Q: What are the target and the starting antibody?

A: The target is serine O-acetyltransferase from Alphaproteobacteria, possibly just one domain of it: MIGDDVTIYQGVTLGRISQDVAAYPMIEDGAVIYTGATLLGGIRIGRNAVIAAHSVVLADVPDHACVAGAPARIVGADKSKAKAG

The starting design is an antibody Fv: VH: EVQLQESGPSLVKPSQTLSLTCSVTGDVYLAPQASWIRKFPGNKLEYMGYIYDEEFIYYHPSLKSRISITRDTSKNQHYLQLSSVTTEDTATYYCANTSLKYWGEGTLVTVSA VL: DIVLTQSPATLSVTPGDSVSLSCRASQSIKIRLHWYQQKSHESPRLLIKYASILMSGIPSRFSGSGSGTDFTLSINSVETEDFGMYFCQQSEDKPYTFGGGTKLEIK

Predicted structure:
């Protein structure tokens, strides 16, 4: 599932973790996935989340979070001001 | 395949702290993060909160003064603490991953004098 | 908080019947409505995400529809293993909330 207003740059891979787990990433509205990122499994990429270039994302990403690295982790800047928790 | 299992006391006295552990085994990469959900008598479900990491934690507003969700990644364990409990906190407590696809078996916690 | 109202509270049917379960939101949740089944002494089982996406391993007799405030879970030709509780849950706005449930029981 890919939501509205999602931006996916070149070289992004969306795939399964294994042949026996038929689950693909679910990408919420407004997410931005930068060049060469790899997203695997039935993970959720939250609304307006940012996936940094060349990241390897194996876990869910909260709404408005920025993640980077291989394996990806949430980086210190929280871009979200959409709603108080 | 991943397994989640809740553990902790089944009986807690009012005003004490309820403490539960969620242990993740098997394909732990399928459930690296946790949510806590409880089911009250009468089939009412409440989403209590989640942890992605120590900087991305969410608590239900009605519980925020009493709840703590933490983790130990080296043990593949997540923890729930709920302080100052009353009989209204009697429920079956579940841990789950953040997308609510993988659930533990649930543990009934009774709060009684 | 977004209130999810499920109706009917109880639905009594014979195996082979087709049924529809309703979930209505107090404000628009777009498509961020998810359906769960819970049988006695079991954990909830995710059936459908985002109103209409059937999860892997869920029988094709289950389907979901709706957007905005009105959502439906449909079961074509109920089987004996389908009896139990059904809950809807929204993820549009925090706190995330569940409906009160519909009990599907044998007539």
């Amino acid at each position: 599932m890919i939501g509205d207003d999602v931006t996916i740059y070149q070289g992004v891979t969306l795939g399964r973790i294994s042949q026996d787990v038929a689950a693909y990433p679910m990408i919420e509205d407004g997410a931005v996935i930068y060049t060469g990122a790899t997203l695997l499994g039935g993970i959720r990429i939250g609304r307006n989340a940012v996936i940094a270039a060349h990241s390897v994302v194996l876990a869910d990403v909260p709404d408005h979070a920025c993640v980077a690295g291989a394996p990806a982790r949430i980086v210190g800047a929280d871009k979200s001001k959409a709603k108080a928790g | 395949e991943v397994q989640l299992q809740e553990s902790g006391p089944s009986l807690v006295k009012p005003s004490q702290t309820l403490s539960l552990t969620c242990s993740v085994t098997g394909d732990v990469y399928l459930a690296p993060q946790a949510s806590w959900i409880r089911k009250f008598p009468g089939n009412k479900l409440e989403y209590m909160g989640y942890i992605y990491d120590e900087e991305f934690i969410y608590y239900h507003p009605s519980l925020k003064s009493r709840i703590s969700i933490t983790r130990d990644t080296s043990k593949n364990q997540h923890y729930l603490q709920l302080s100052s409990v009353t009989t209204e906190d009697t429920a079956t407590y579940y841990c789950a991953n953040t997308s609510l696809k993988y659930w533990g078996e649930g543990t009934l916690v009774t709060v009684s004098a | 908080d977004i209130v999810l109202t499920q109706s009917p509270a109880t639905l009594s049917v014979t195996p082979g019947d087709s049924v529809s379960l309703s979930c209505r939101a107090s404000q628009s949740i777009k498509i961020r409505l998810h359906w769960y089944q819970q049988k006695s002494h079991e954990s909830p089982r995710l059936l459908i995400k985002y109103a209409s996406i059937l999860m892997s391993g869920i029988p094709s007799r289950f389907s979901g529809s709706g957007s905005g405030t009105d959502f439906t879970l449909s079961i074509n030709s109920v089987e004996t293993e389908d009896f139990g509780m059904y809950f809807c849950q929204q993820s549009e706005d925090k706190p995330y909330t569940f409906g009160g449930g519909t009990k599907l029981e044998i007539k």

Q: Where does the antibody sit?

A: It lies across a surface made mostly of loops. VH covers the target's Ala59 to Pro62 and the strand residues Ala65 and Ile74. VL faces the target's Met1, Met26, Glu28, Asp29 and Arg47.

Numbering is sequential along each chain. Antibody residues carry VH or VL, and the rest belong to the target. All structures and binding effects here come from prediction, not from laboratory measurement. Each variant is compared with the parent sequence, the best design up to that point.

Q: What does VH Thr98→Asn do?

A: Predicted binding is greatly reduced. VH Thr98, in CDR-H3, hydrogen-bonds to the target's Asp60, and with asparagine the complex has no reliable pose. Asparagine can also donate hydrogen bonds, so threonine's shorter reach and branched shape may be what suits this spot.

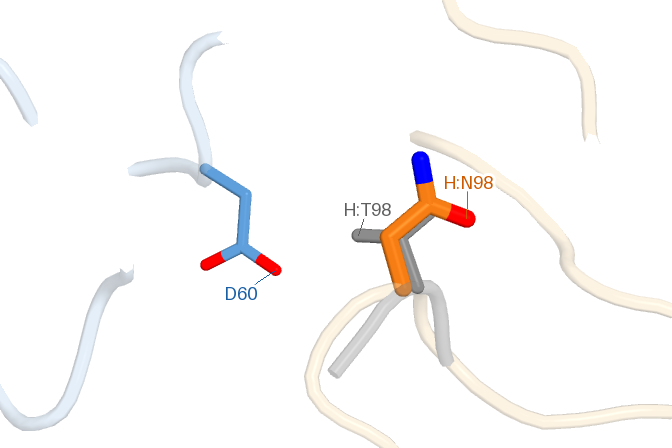
VH Thr98→Asn beside the target's Asp60, with the old side chain gray, the new one orange and target residues blue. Dashes in these pictures mark polar contacts in a single prediction; the text follows the consensus of the predictions, so the two can differ.

Q: And VH Asp53→Gln, in CDR-H2?

A: The variant scores far below the parent sequence. The aspartate only grazes the target's Ile74, yet with the longer, neutral glutamine the antibody cannot be placed confidently. So slight a contact does not explain the loss.

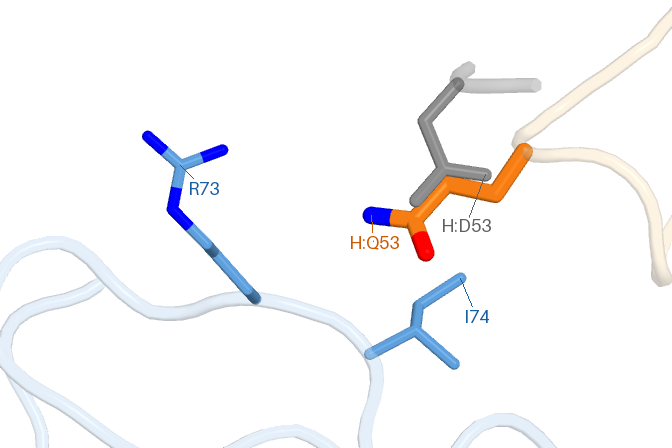
VH Asp53→Gln with the target's Arg73 and Ile74.

Q: How does VL Asp93→Ile fare?

A: Predicted affinity decreases sharply. This CDR-L3 aspartate has no consistent contact with the target, but the isoleucine variant lacks a dependable pose. The contacts offer no reason, though a branched hydrophobic residue might disturb the loop.

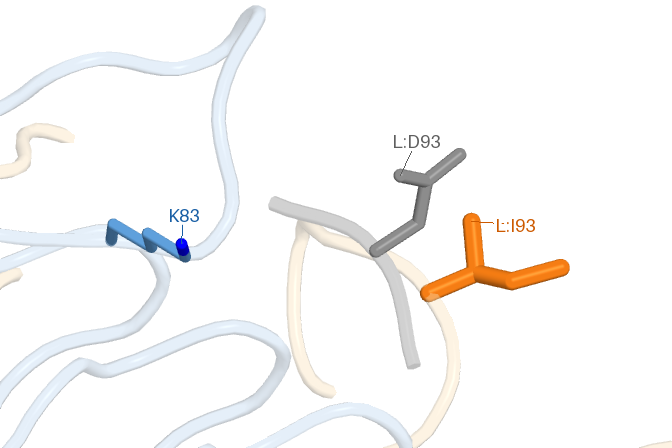
VL Asp93→Ile with the target's Lys83.

Q: What about VH Ser99→Thr?

A: Predicted binding is improved, and this variant becomes the parent sequence. The CDR-H3 serine makes a backbone hydrogen bond to the target's Asp60, whereas threonine just brushes Gly42, Arg44 and Asp60. VH Gln33 now packs against Asp60, while VH Pro32 loosens its contact with Ala59. The extra methyl group may seat the loops a little differently, but no single contact clearly accounts for the gain.

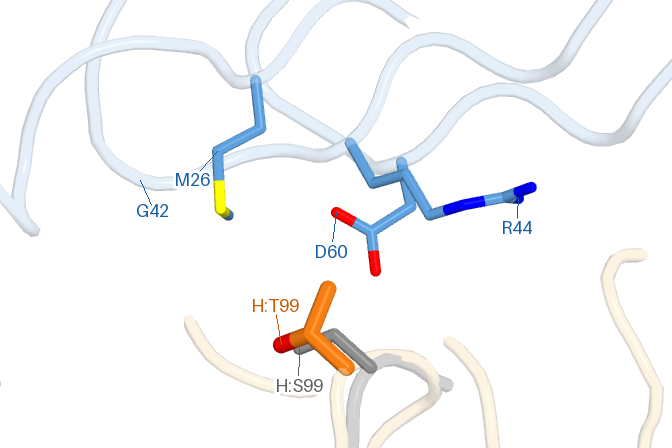
VH Ser99→Thr with the target's Met26, Gly42, Arg44 and Asp60.

Q: What happens with VL Glu92→Arg?

A: Predicted affinity is much lower. The CDR-L3 glutamate forms a salt bridge and a backbone hydrogen bond with the target's Arg47, and the arginine variant has no trustworthy pose. Reversing the charge removes an attractive pair, which may be costly in this parent sequence.

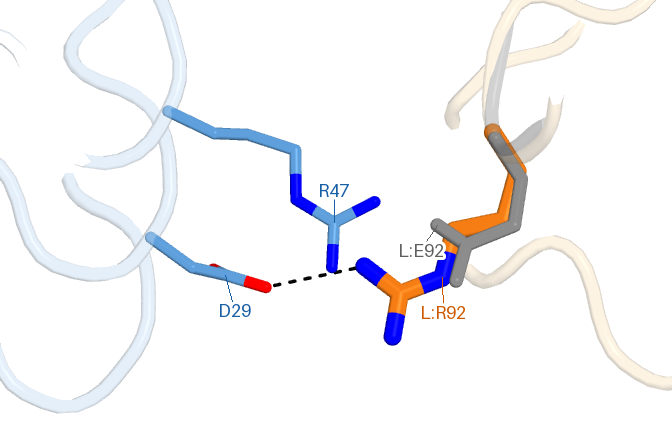
VL Glu92→Arg with the target's Asp29 and Arg47.

Q: And VH Asp53→Gly?

A: It scores far below the parent sequence. The faint touch on Ile74 gives way to an uncertain pose. Since both a longer side chain and none at all fare poorly, the aspartate may support the shape of CDR-H2 or supply a useful charge.

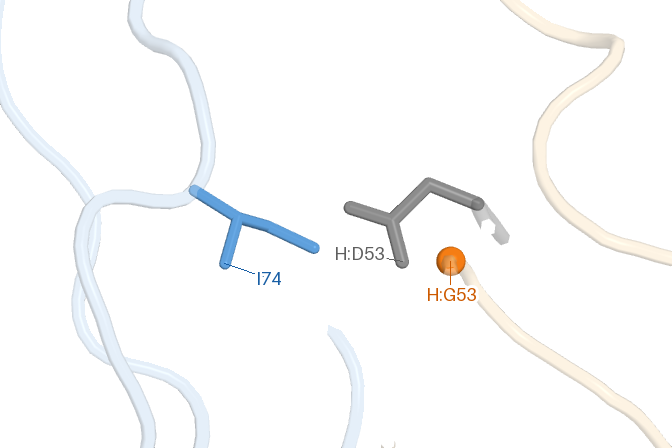
VH Asp53→Gly with the target's Ile74.

Q: What does VH Phe56→Gly do?

A: Predicted affinity decreases steeply. This CDR-H2 ring rests on the target's Pro62, Ala65, Ile74 and Ala77, and with glycine no clear binding position emerges. These nonpolar residues form a patch that probably needs a large hydrophobic side chain to cover it.

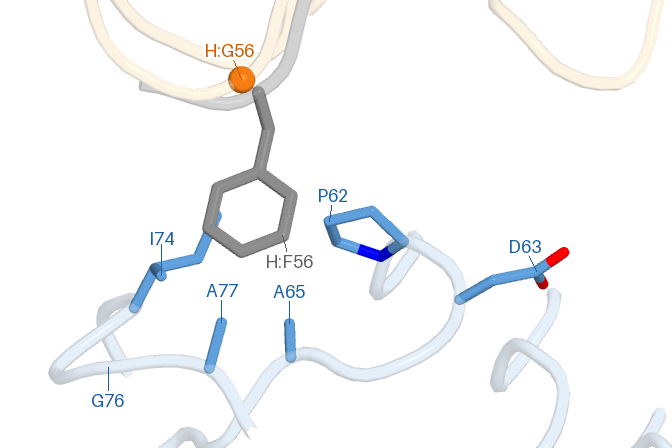
VH Phe56→Gly, overlaid on the parent sequence's pose, with the target's Pro62, Asp63, Ala65, Ile74, Gly76 and Ala77.

Q: How about VH Tyr52→Met, in the same loop?

A: Predicted binding is strongly reduced. The tyrosine lies against the target's Asp60, Val61 and Pro62, while methionine leaves the pose unresolved. Aromatic rings pack well against proline and backbone, and a flexible chain presumably cannot supply that flat face.

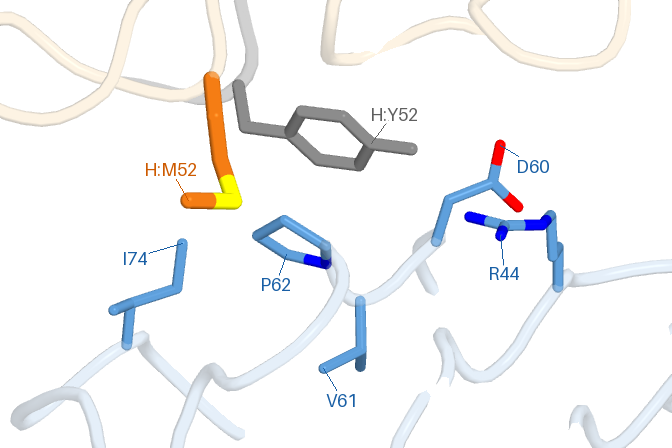
VH Tyr52→Met, overlaid on the parent sequence's pose, with the target's Arg44, Asp60, Val61, Pro62 and Ile74.

Q: What comes of VH Pro32→Lys?

A: Predicted affinity increases, and the edit is carried forward. The CDR-H1 proline hardly reaches the target's Ala59, and lysine makes no lasting contact of its own. Elsewhere, VH Tyr29 gains packing on Leu58, and VH Thr99 on Arg44. The benefit therefore looks indirect, perhaps because removing proline's backbone constraint lets the loop settle.

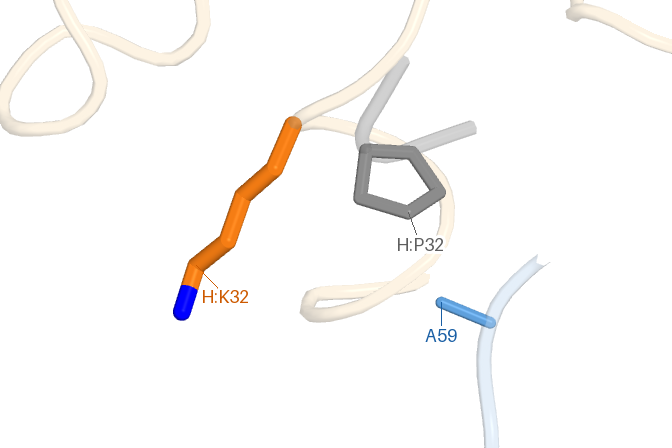
VH Pro32→Lys with the target's Ala59.

Q: And VL Arg32→Asn, in CDR-L1?

A: The variant scores far below the parent sequence. The arginine forms salt bridges with the target's Glu28 and Asp29, and packs against Arg47 despite their like charges. Asparagine only skims Glu28 and Arg47. The antibody shifts, and VH Tyr52 loses its packing on Val61. A short, neutral side chain apparently cannot hold the acidic pair.

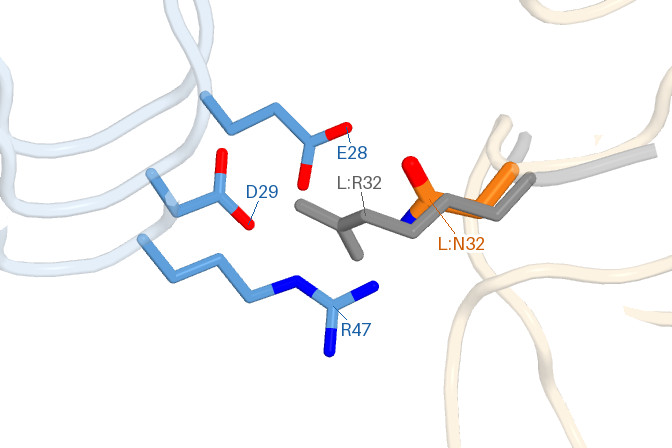
VL Arg32→Asn with the target's Glu28, Asp29 and Arg47.

Q: What about VL Arg32→Val?

A: Predicted affinity is far lower. Valine cannot form the salt bridges to Glu28 and Asp29, and no convincing pose is found. Together with asparagine, this suggests that the position needs length and positive charge.

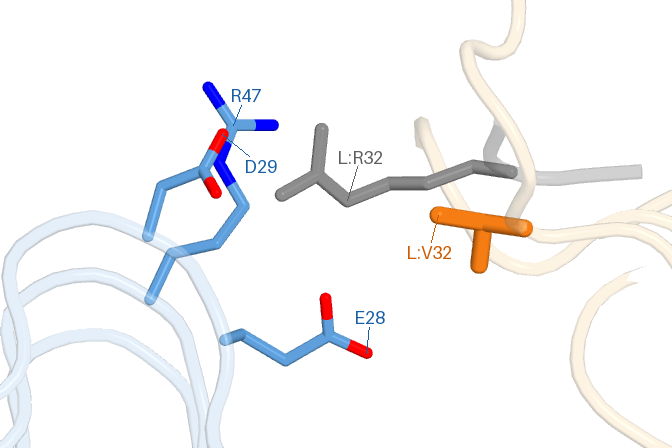
VL Arg32→Val with the target's Glu28, Asp29 and Arg47.

Q: How does VH Tyr52→Asp fare?

A: Predicted binding is heavily reduced. The ring that covers Asp60, Val61 and Pro62 is gone, and the pose becomes unreliable. A carboxylate near the target's Asp60 may add repulsion, but neutral methionine also fares badly, so the missing ring is the likelier common cause.

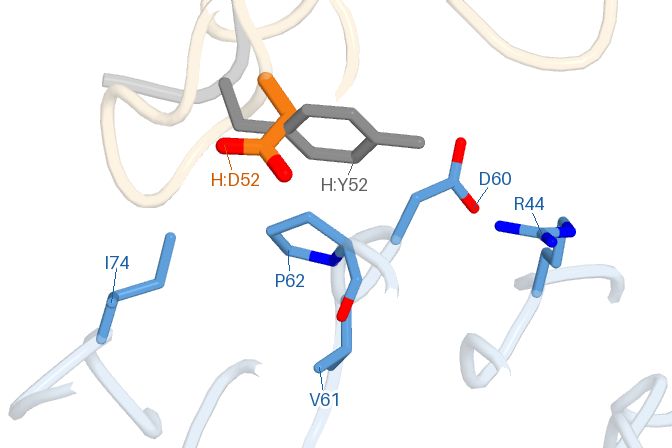
VH Tyr52→Asp, overlaid on the parent sequence's pose, with the target's Arg44, Asp60, Val61, Pro62 and Ile74.

Q: And VH Phe56→Leu?

A: Predicted affinity decreases by a large margin. Phenylalanine spans Pro62, Ala65, Ile74 and Ala77, but leucine reaches only Ile74. VH Tyr52 also loses Val61, and new packing between VL Lys94 and the target's Gly85 does not compensate. Being hydrophobic seems insufficient here without the ring's breadth.

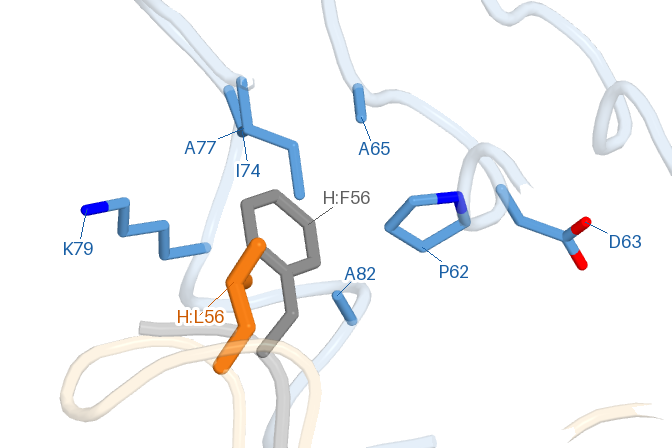
VH Phe56→Leu with the target's Pro62, Asp63, Ala65, Ile74, Ala77, Lys79 and Ala82.

Q: What does VH Tyr29→Phe do?

A: Predicted binding is essentially unchanged, and the parent sequence keeps its tyrosine. Both rings pack from CDR-H1 onto the target's Leu58 and Pro71, so the hydroxyl appears to contribute little.

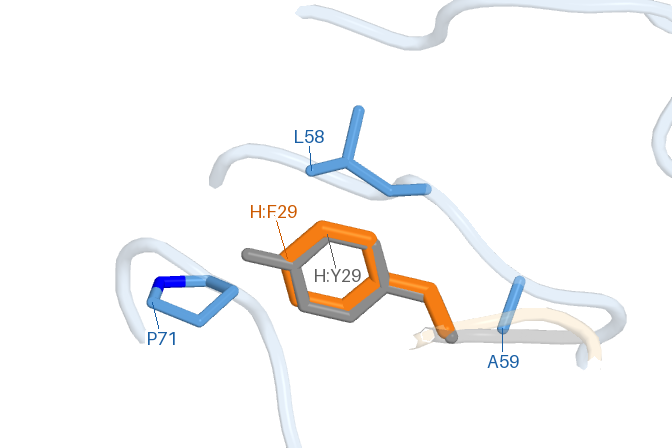
VH Tyr29→Phe with the target's Leu58, Ala59 and Pro71.

Q: What happens with VL Glu92→Arg on the current parent sequence?

A: This time it scores above the parent sequence and is kept. Glutamate's salt bridge to the target's Arg47 is replaced by one from arginine to Asp29. The backbone hydrogen bond to Arg47 remains, although the two positive side chains are now close.

The neighbors change partners too. VL Asp93 takes over the salt bridge to Arg47, VL Lys30 pairs with Asp4, and VL Ile53 packs on Met26. VL Arg32 is no longer crowded against Arg47's charge, while VL Ser91 loses a backbone hydrogen bond to that residue.

The only difference from the earlier variant with this edit is VH Pro32→Lys. That edit may steady the complex enough for the charges to pair anew, but the contacts do not establish how.

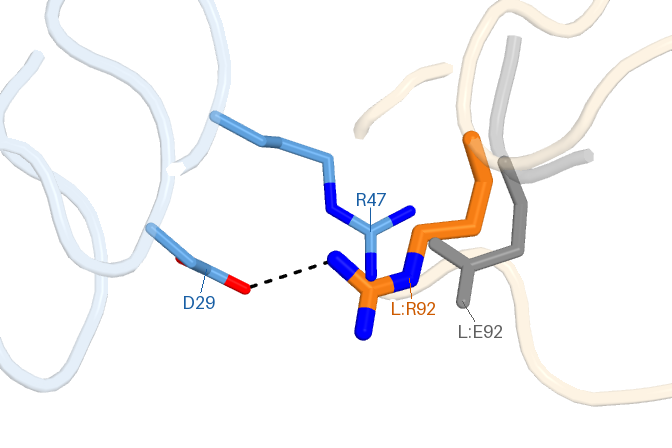
VL Glu92→Arg with the target's Asp29 and Arg47.

Q: And VL Asp93→Ile in this setting?

A: Predicted affinity is much lower. The aspartate now has a salt bridge to Arg47, whereas isoleucine makes no stable contact with the target. Losing that pair probably matters, but the edit also does badly before the bridge exists, so the loop itself may prefer aspartate.

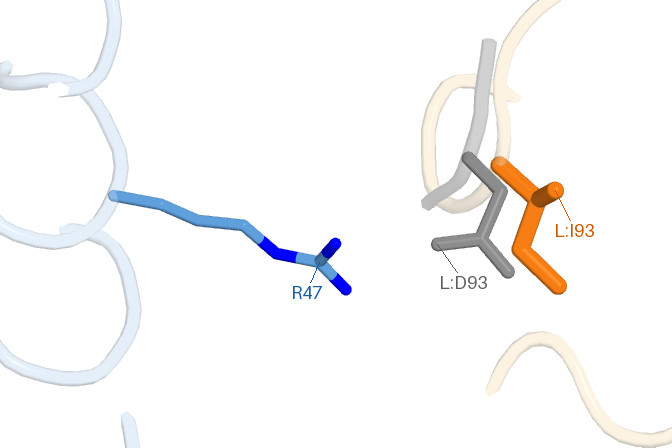
VL Asp93→Ile with the target's Arg47.

Q: What about VH Tyr29→Gln?

A: Predicted binding is greatly reduced. Glutamine packs on the target's Ala59 instead of Leu58 and Pro71, and across the interface VL Arg92 loses its salt bridge to Asp29. Since phenylalanine is tolerated, the ring is probably what holds this nonpolar patch.

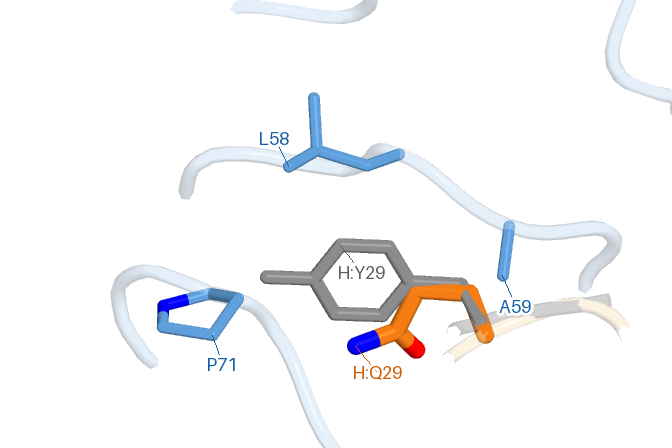
VH Tyr29→Gln with the target's Leu58, Ala59 and Pro71.

Q: Which design is best overall?

A: It carries VH Ser99→Thr, VH Pro32→Lys and VL Glu92→Arg. Its predicted affinity is far higher than the starting design's, and its interface is modelled with confidence.

The sequence is: VH: EVQLQESGPSLVKPSQTLSLTCSVTGDVYLAKQASWIRKFPGNKLEYMGYIYDEEFIYYHPSLKSRISITRDTSKNQHYLQLSSVTTEDTATYYCANTTLKYWGEGTLVTVSA VL: DIVLTQSPATLSVTPGDSVSLSCRASQSIKIRLHWYQQKSHESPRLLIKYASILMSGIPSRFSGSGSGTDFTLSINSVETEDFGMYFCQQSRDKPYTFGGGTKLEIK

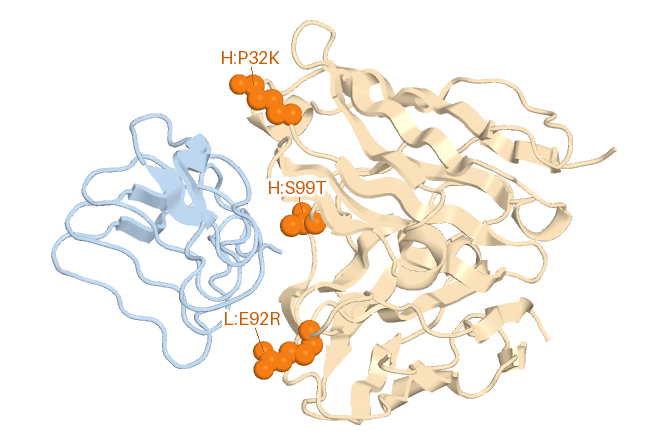
The whole final complex, with the target pale blue, the antibody pale orange and side chains that differ from the start as orange spheres.

Q: What does this target want from a binder?

A: On the VH side, the predictions favor aromatic rings: VH Tyr52 over Asp60 to Pro62, VH Phe56 over the patch around Pro62 and Ile74, and tyrosine or phenylalanine at VH 29 against Leu58 and Pro71. They also favor VH Thr98 hydrogen-bonding to Asp60 and VH Thr99 against Arg44. VH Lys32 and VH Asp53 are preferred despite having little direct contact.

On the VL side, they favor matched charges. VL Arg32 meets Glu28 and Asp29, and VL Asp93 meets Arg47. VL Arg92 adds a bridge to Asp29, but helps only in the background containing VH Lys32.

They argue against replacing the rings with smaller or flexible side chains, putting short neutral residues at VL 32, using isoleucine at VL 93, or assuming that a residue with few contacts is free to change.